# Shaping a nanobody against an ABC transporter ATP-binding protein

Target, a Bacillota ABC transporter ATP-binding protein (possibly a single domain): MAFPFLKVEGLSLTLKGEPILKNVSLEAYPGEVVGIVGRNGSGKSMLFKCIAGLVTPQSGEVWVGDFDVVKKRRFPPDFGALIEKPGFIGSLSAYENLKILASIQGKIGRAEIMEALRIVGLEHAARTKVRKFSVGMKQRLGIAQAFMERPKLLLLDEPTSGLDADGVAMLHDLVKRLKAEGVTILLTSHIREDIEALSDRVLQMDRGSLVGSMSRSVIRRSDERRE

Starting nanobody: QVQLQESGGGLVQAGSSLRLACAATGSIFSFLLMGWYRQAPGKQRGMVAIIARGGYTYYADSVKGRFTISRDNAKNTVYLQMNSLKPEDTATYYCHALRPFGGIFLSDEYPYWGQGTQVTVSS

Here is the predicted structure of the unmutated complex.
């Protein structure tokens, strides 16, 4: 039995008098992919922002390994994220954008950045200014920035949005490889195939609460029927 | 609230130098990027120079070799040394700063802007 790498306990958030997260608790383990489903506005992205230390909840705890995110109010170490639509500096190249992000921790150099670009299919555009990128190319760049530093926890908010079929296949392969390397992964998708193909466990979010889960056996029966 | 305060603008003759400064106040964090953008009448705001917390710098082609950006991380202050000024450099110069987000960019939470300082270069 492993200890959880991510622990969220009793997390609540109210913004402008409206409850956004309501006593949310979850755990996720090394090598586990947890799918989170729910309608737009159910709180999925705000949950990810709280885990990332971008939004401070009114109550509750978030632990990434031994890092107390709520108390420290900082981006946790060994962490990568693609949250909402990625924003890049359009006047800089893809490589320059990633280099700036990598400079925060100083853990990787040119070789690792170029490898991340190759994995997401952007090596040919490494020196191209991001303002020239399509929506799909920006999404691929967002995926690269999320995993390039070899995080132990990875949050992927709608990671296949804007991708063509080759991009979806790349993302699925990447998630499977990172899972096999022991990375803890939370992902959201409104696309059933993404959730079914990738998730070990699925949590349902509704109006700021986690209201249910689908068991591994339910997910596996669904996969077997399709094959 | 975070406020960016520019100083150092003015009217100068072509070939002269100016030094702009921008100090951030009210910030509880060190910015990932600080920099300068400019906007001439009838044009869109464009990047002039930016500097990352790690010291890496980026310049628009039109100012390379003439302008030098630097920063003091402890004071959250960025400077722009502008040498060999040309009439084409006439613009409102805006201080720009980006929050540190631990390896991610979020488009809707990113830039802080100053009020702007006028630089006018007469021929």
């Amino acid at each position: 039995m492993a200890f959880p790498f991510l622990k969220v306990e009793g997390l609540s958030l109210t913004l402008k008098g409206e409850p956004i997260l309501k006593n949310v608790s979850l755990e996720a383990y090394p090598g586990e992919v947890v799918g989170i489903v729910g309608r737009n506005g159910s709180g999925k992205s705000m949950l990810f922002k709280c885990i990332a230390g971008l939004v401070t909840p009114q109550s509750g705890e978030v632990w990434v390994g031994d890092f107390d995110v709520v108390k420290k109010r900082r981006f946790p170490p060994d962490f990568g994220a693609l949250i909402e639509k990625p924003g890049f500096i359009g006047s800089l190249s893809a490589y320059e954008n990633l280099k700036i992000l990598a400079s925060i921790q100083g853990k990787i150099g040119r070789a690792e950045i170029m490898e991340a670009l190759r994995i997401v299919g952007l090596e040919h555009a490494a020196r191209t200014k991001v303002r020239k990128f399509s929506v799909g190319m920006k999404q691929r760049l967002g995926i690269a920035q999320a995993f390039m530093e070899r995080p132990k926890l990875l949050l992927l908010d709608e990671p296949t949005s804007g991708l063509d079929a080759d991009g979806v296949a790349m993302l699925h392969d990447l998630v499977k490889r990172l899972k096999a390397e022991g990375v803890t992964i939370l992902l959201t998708s409104h696309i059933r195939e993404d959730i079914e193909a990738l998730s070990d466990r699925v949590l349902q979010m509704d109006r700021g609460s986690l209201v249910g889960s689908m068991s591994r056996s339910v997910i596996r029966r669904s996969d077997e029927r399709r094959e | 609230q975070v406020q960016l305060q520019e100083s150092g603008g003015g009217l100068v003759q072509a070939g002269s130098s100016l030094r702009l400064a921008c100090a951030a106040t009210g910030s509880i964090f060190s910015f990932l990027l600080m920099g300068w953008y400019r906007q001439a009448p009838g044009k869109q705001r464009g990047m002039v120079a930016i500097i990352a917390r790690g010291g890496y710098t980026y310049y628009a082609d039109s100012v390379k070799g003439r302008f030098t950006i630097s920063r003091d991380n402890a004071k959250n202050t960025v400077y722009l040394q502008m040498n060999s000024l040309k009439p084409e450099d006439t613009a409102t110069y805006y201080c720009h700063a980006l929050r540190p987000f631990g390896g991610i960019f979020l488009s809707d939470e990113y830039p802080y802007w100053g009020q702007g300082t006028q630089v006018t270069v007469s021929s």

The site combines a helical patch of the target, including Glu96, Ile100 and Ile104, with loop residues such as Leu54, Phe75, Gly87, Ile89 and Leu92. The binder meets it mainly through its three variable loops, CDR1, CDR2 and CDR3. Numbering is sequential along each chain rather than by an antibody scheme.

All structures and effects on binding here are computed, not measured. Every substitution is in the binder, and each variant is compared with the reference, the best design so far.

## Tyr58Arg and Gly103Asp

Q: Binder Tyr58 in CDR2 rests on target Leu92, Glu96 and Ile100, while Gly103 in CDR3 grazes target Leu101, Ile104 and Gln145. What if both become charged?

A: The pair is expected to reduce affinity, so the starting design remains the reference. No reliable complex emerges, though burying charge near hydrophobic residues may be costly.

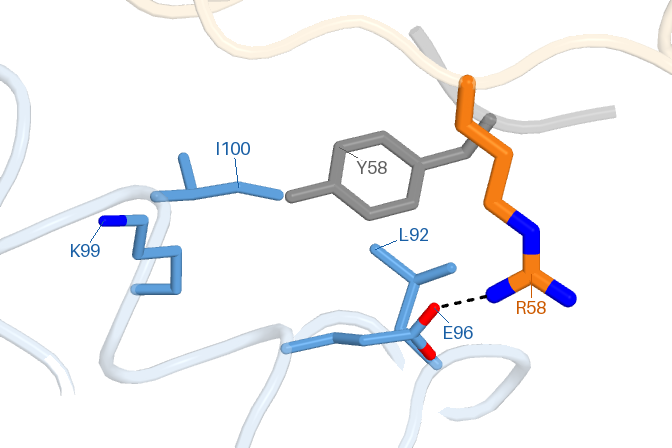
Tyr58Arg beside target Leu92, Glu96 and Ile100, with the old side chain gray, the new one orange and target residues blue. Dashes in these pictures mark polar contacts in a single prediction; the discussion ignores those that don't recur across predictions.

## Leu32Ile

Q: Leu32 in CDR1 lies against target Ile100 and Ile104. How does its isomer fare?

A: The predicted effect is neutral, and the reference stands. Ile32 keeps only target Ile104, and CDR3 loses packing against target Gln145 and Leu54, apparently at little cost.

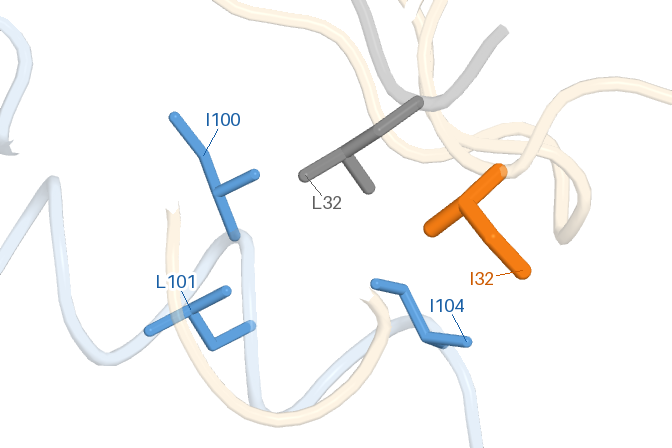
Leu32Ile with target Ile100, Leu101 and Ile104.

## Arg53Ser, Tyr58Phe and Phe105Leu

Q: Binder Arg53 skims target Ile104, and Tyr58 covers target Leu92, Glu96 and Ile100. Phe105 in CDR3 nestles among target Gly87, Phe88, Ile89, Asn97 and Leu101, with a backbone hydrogen bond to Gly87. What does trimming all three do?

A: Predicted affinity hardly moves, and the reference is kept. Ser53 has no lasting contact, Phe58 keeps the tyrosine's partners, and Leu105 retains only target Gly87 and Leu101. The surviving backbone bond may help leucine stand in for the ring.

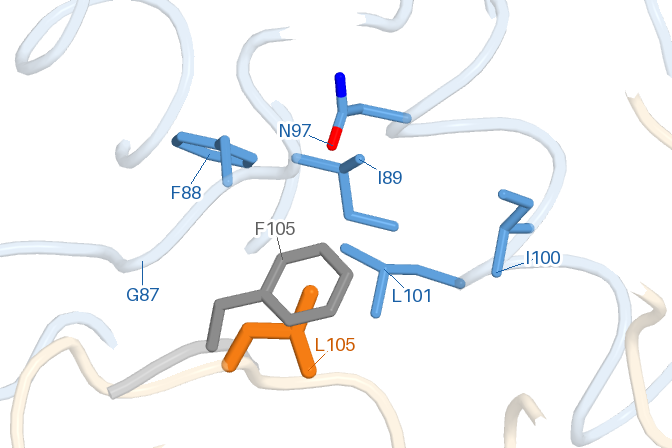
Phe105Leu among target Gly87, Phe88, Ile89, Asn97 and Leu101.

## Tyr56Leu, Tyr58Phe and Leu98Gln

Q: In CDR2, Tyr56 leans on target Lys99 and Ser103, and Tyr58 on target Leu92, Glu96 and Ile100. Leu98 in CDR3 has no consistent partner. How do these substitutions compare?

A: They are expected to enhance affinity, and this variant becomes the reference. Leu56 trades target Ser103 for Ile100, Phe58 holds its patch, and Gln98 brushes target Gly87 and Ile89. Binder Ser107 gains a hydrogen bond to the backbone of target Lys85, and the salt bridge to target Lys49 passes from binder Glu109 to Asp108. Extra hydrophobic cover on target Ile100 may contribute, but no substitution is isolated.

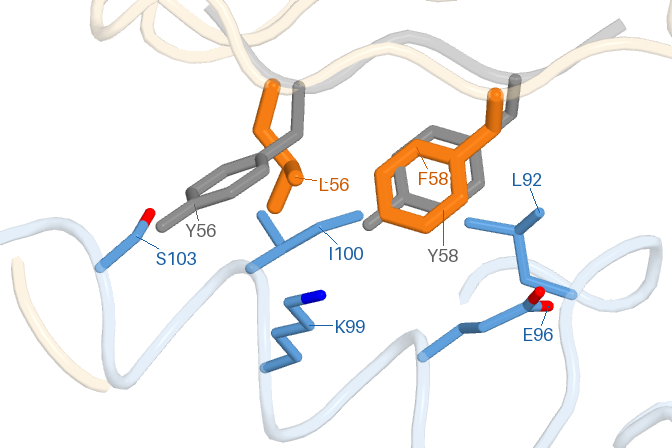
Tyr58Phe and Tyr56Leu with target Leu92, Glu96, Lys99, Ile100 and Ser103.

## Phe58Val and Gly103Asn

Q: Binder Phe58 spans target Leu92, Glu96 and Ile100, and Gly103 lightly contacts target Phe75, Leu101, Ile104 and Gln145. What if one shrinks and the other grows?

A: The predicted effect is negative, and neither is kept. Val58 reaches only target Leu92, while Asn103 makes merely glancing contacts. Lost coverage of the helix is a plausible cause.

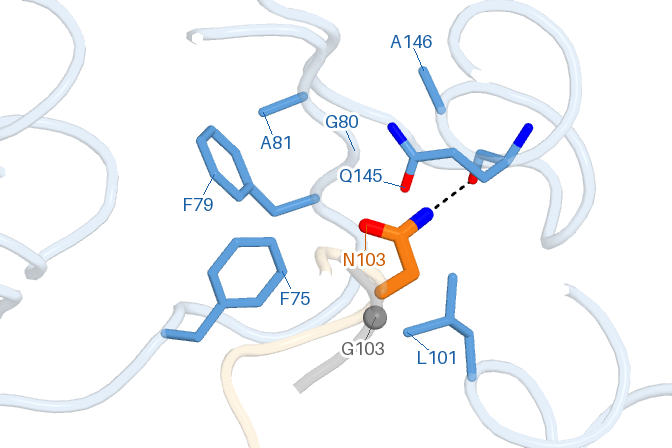
Gly103Asn near target Phe75, Phe79, Leu101 and Gln145.

## Phe58Asn, Gly103Val and Ser107Trp

Q: Binder Phe58 and Gly103 have the contacts just described, and Ser107 in CDR3 hydrogen-bonds to the backbone of target Lys85. What follows from a polar residue at 58 and more bulk at the other two?

A: This variant is expected to reduce affinity sharply and is dropped. Its placement on the target is uncertain, so contacts cannot single out a cause.

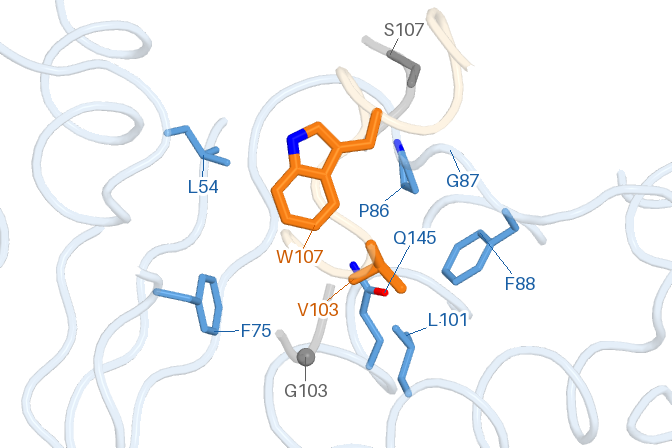
Ser107Trp and Gly103Val, laid onto the reference pose, near target Leu54, Phe75, Pro86, Gly87 and Leu101.

## Leu32Met, Phe58Asn and Ile104Phe

Q: Binder Leu32 and Phe58 both meet target Ile100, while binder Ile104 in CDR3 sits against target Phe75, Ala81 and Gln145. How does replacing all three turn out?

A: The reference stays, as the predicted effect is strongly negative. There is no dependable binding arrangement to inspect. Losing the ring at 58 or crowding at 104 could be responsible.

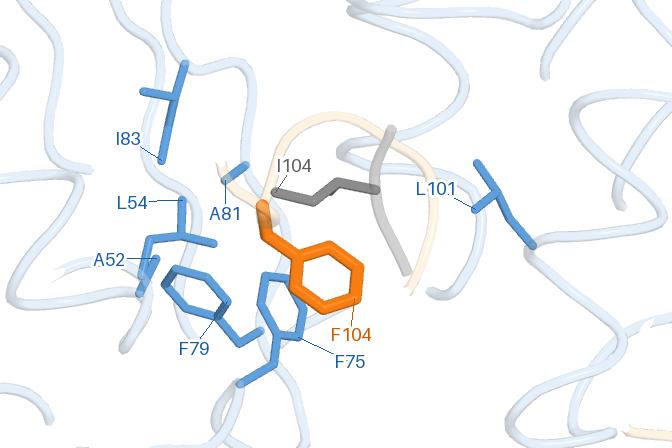
Binder Ile104Phe, laid onto the reference pose, among target Leu54, Phe75, Ala81 and Ile83.

## Leu106Tyr

Q: Leu106 in CDR3 contacts target Ile83. What does tyrosine do there?

A: Affinity is expected to stay about level, and leucine is retained. Tyr106 adds contact with target Leu54 and Lys49, hydrogen-bonding to the latter, but binder Phe105 loses its backbone bond to target Gly87. The gain and loss may cancel.

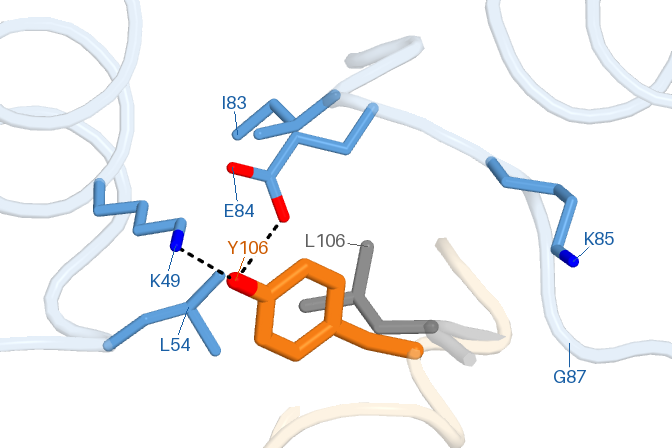
Leu106Tyr with target Lys49, Leu54, Ile83 and Gly87.

## Leu56Pro and Phe58Trp

Q: Binder Leu56 touches target Lys99 and Ile100, beside Phe58 on target Leu92, Glu96 and Ile100. How do proline and tryptophan fare?

A: Together they are expected to reduce affinity greatly, and both are set aside. The complex cannot be modelled reliably. Proline may strain the CDR2 backbone, or tryptophan may be too large.

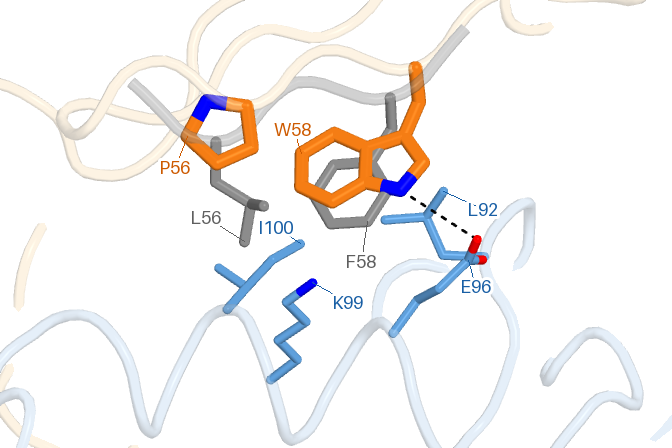
Phe58Trp and Leu56Pro beside target Leu92, Glu96, Lys99 and Ile100.

## Leu33Trp

Q: Leu33 in CDR1 bridges target Ile89 and Ile100. What happens with a much larger side chain?

A: Its predicted effect is strongly negative, leaving the reference in place. Trp33 keeps both partners, but binder Ile104 loses target Phe75, and binder Phe105 loses target Asn97. The bulk probably disturbs how CDR3 sits.

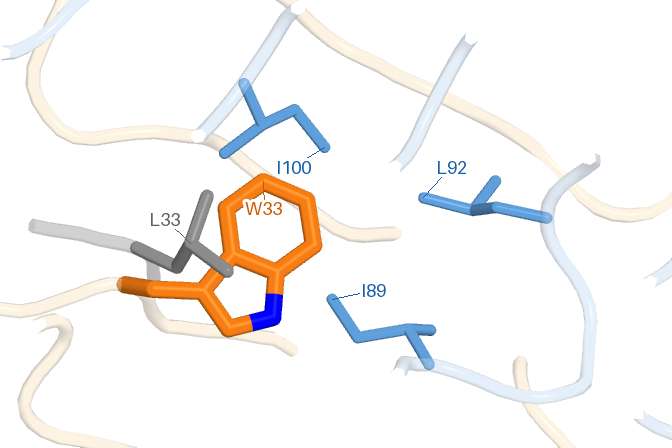
Leu33Trp with target Ile89, Leu92 and Ile100.

## Ile50Val, Leu56Gly and Ser107Ala

Q: Ile50 in CDR2 meets target Leu92, binder Leu56 covers target Lys99 and Ile100, and binder Ser107 bonds to target Lys85. What if each is shortened?

A: Shortening them is expected to reduce affinity, so none carries forward. Val50 switches to target Ile89 and Ile100, Gly56 only grazes target Ser103, and Ala107 loses the hydrogen bonds. CDR3 also gives up target Asn97 and the Lys49 salt bridge. These losses likely add up.

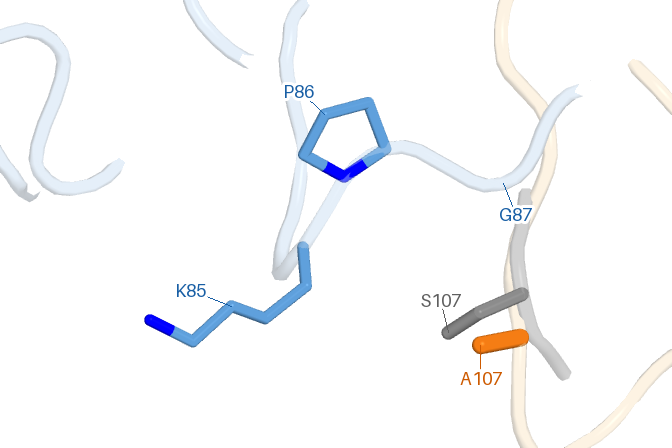
Ser107Ala beside target Lys85, Pro86 and Gly87.

## Gly102Lys, Phe105Val and Leu106Met

Q: In CDR3, Gly102 skims target Phe75 and Ile104, Phe105 lodges between the target's Gly87 loop and helix, and Leu106 touches target Ile83. What comes of changing this stretch?

A: The predicted effect is negative, and the reference holds. The binder shifts. Lys102 gains a salt bridge to target Glu149 and a hydrogen bond to the backbone of target Phe79, while Met106 meets target Lys49 and Leu54. Val105, however, is left with faint contacts, and the backbone bonds to target Gly87 and Lys85 vanish, which probably outweighs the gains.

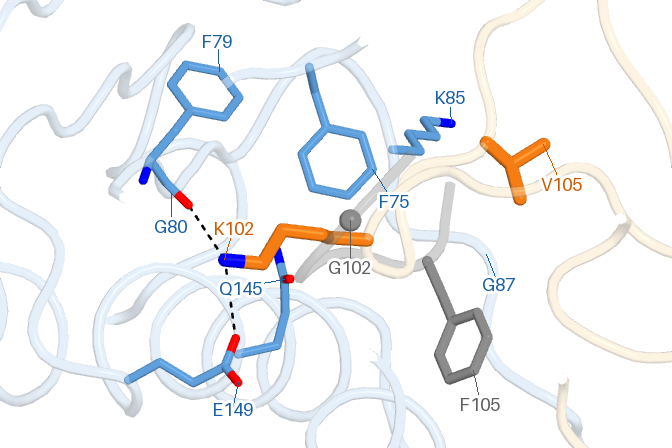
Phe105Val and Gly102Lys, with the old binder laid onto the new pose, near target Phe75, Phe79, Lys85, Gly87 and Glu149.

## Leu33Ile and Gly103Thr

Q: Binder Leu33 rests on target Ile89 and Ile100, and Gly103 brushes target Phe75, Leu101, Ile104 and Gln145. How do two beta-branched residues compare?

A: The pair is expected to enhance affinity and joins the reference. Ile33 keeps both partners, and Thr103 settles against target Ile104 and Gln105. Binder Phe101 gains target Ala52, though the salt bridge to target Lys49 goes. Threonine's methyl and hydroxyl may suit its partly polar surroundings, but either substitution could drive the result.

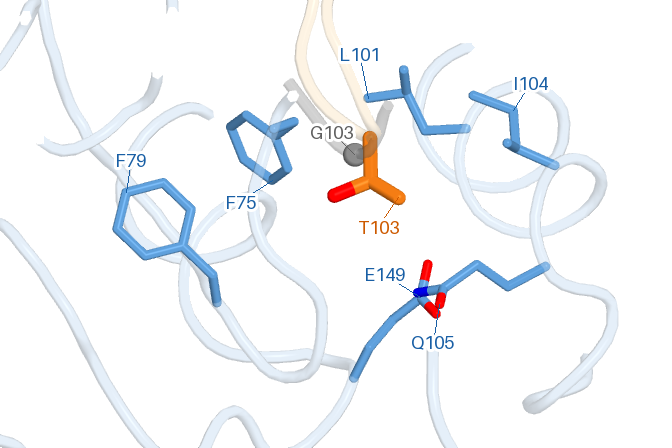
Gly103Thr near target Phe75, Leu101, Ile104 and Gln105.

## Phe31Asn

Q: Phe31 in CDR1 makes no sustained contact with the target. What does asparagine do in its place?

A: The predicted effect is strongly positive, making this the new reference. Asn31 also stays clear of the target. Binder Ala52 and Leu56 pick up contact with target Ile100, while binder Leu32 leaves the helix and binder Ile104 loses target Ile83. CDR1 may resettle, but the contacts do not explain so large an effect.

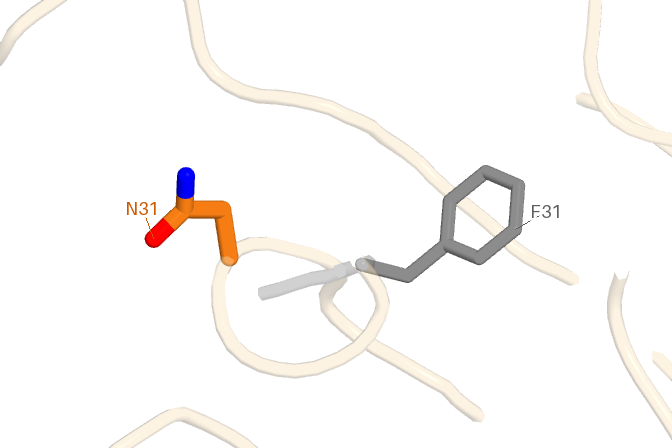
Phe31Asn, with no target residue close enough to draw.

## The resulting design

The best design overall carries Phe31Asn, Leu33Ile, Tyr56Leu, Tyr58Phe, Leu98Gln and Gly103Thr. Its interface is confidently modelled, and it is predicted to bind far better than the start.

Final sequence: QVQLQESGGGLVQAGSSLRLACAATGSIFSNLIMGWYRQAPGKQRGMVAIIARGGLTFYADSVKGRFTISRDNAKNTVYLQMNSLKPEDTATYYCHAQRPFGTIFLSDEYPYWGQGTQVTVSS

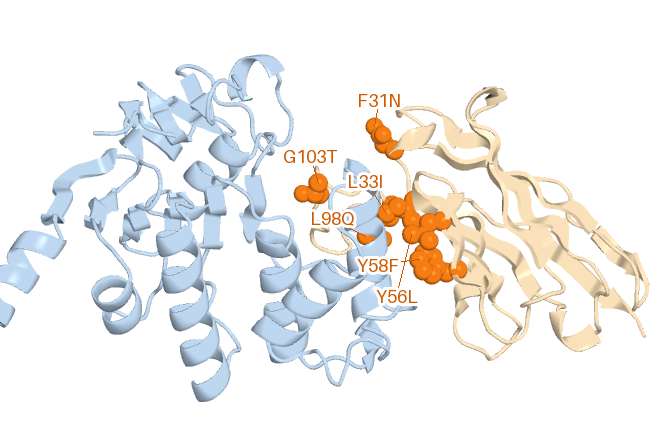
The whole final complex, with the target pale blue, the binder pale orange and side chains that differ from the start as orange spheres.

## What this target wants from a binder

The predictions favor moderately sized hydrophobic side chains over target Ile89, Leu92 and Ile100: isoleucine or leucine at binder position 33, isoleucine at 50, leucine at 56 and phenylalanine at 58.

In CDR3, they favor threonine at 103 and hydrophobic residues at 101 and 104 to 106, covering target Leu54, Phe75, Ile83 and Leu101. Binder Phe105 and Ser107 add backbone hydrogen bonds to target Gly87 and Lys85, whereas a salt bridge to target Lys49 appears dispensable. Outside the contact surface, asparagine is strongly preferred to phenylalanine at binder position 31.

The clearest thing to avoid is tryptophan at 33. Less certainly, because these substitutions come in combinations, the predictions disfavor arginine, valine, asparagine or tryptophan at 58, proline or glycine at 56, aspartate, asparagine or valine at 103, and changes that pull CDR3 off the target's Lys85 to Gly87 backbone.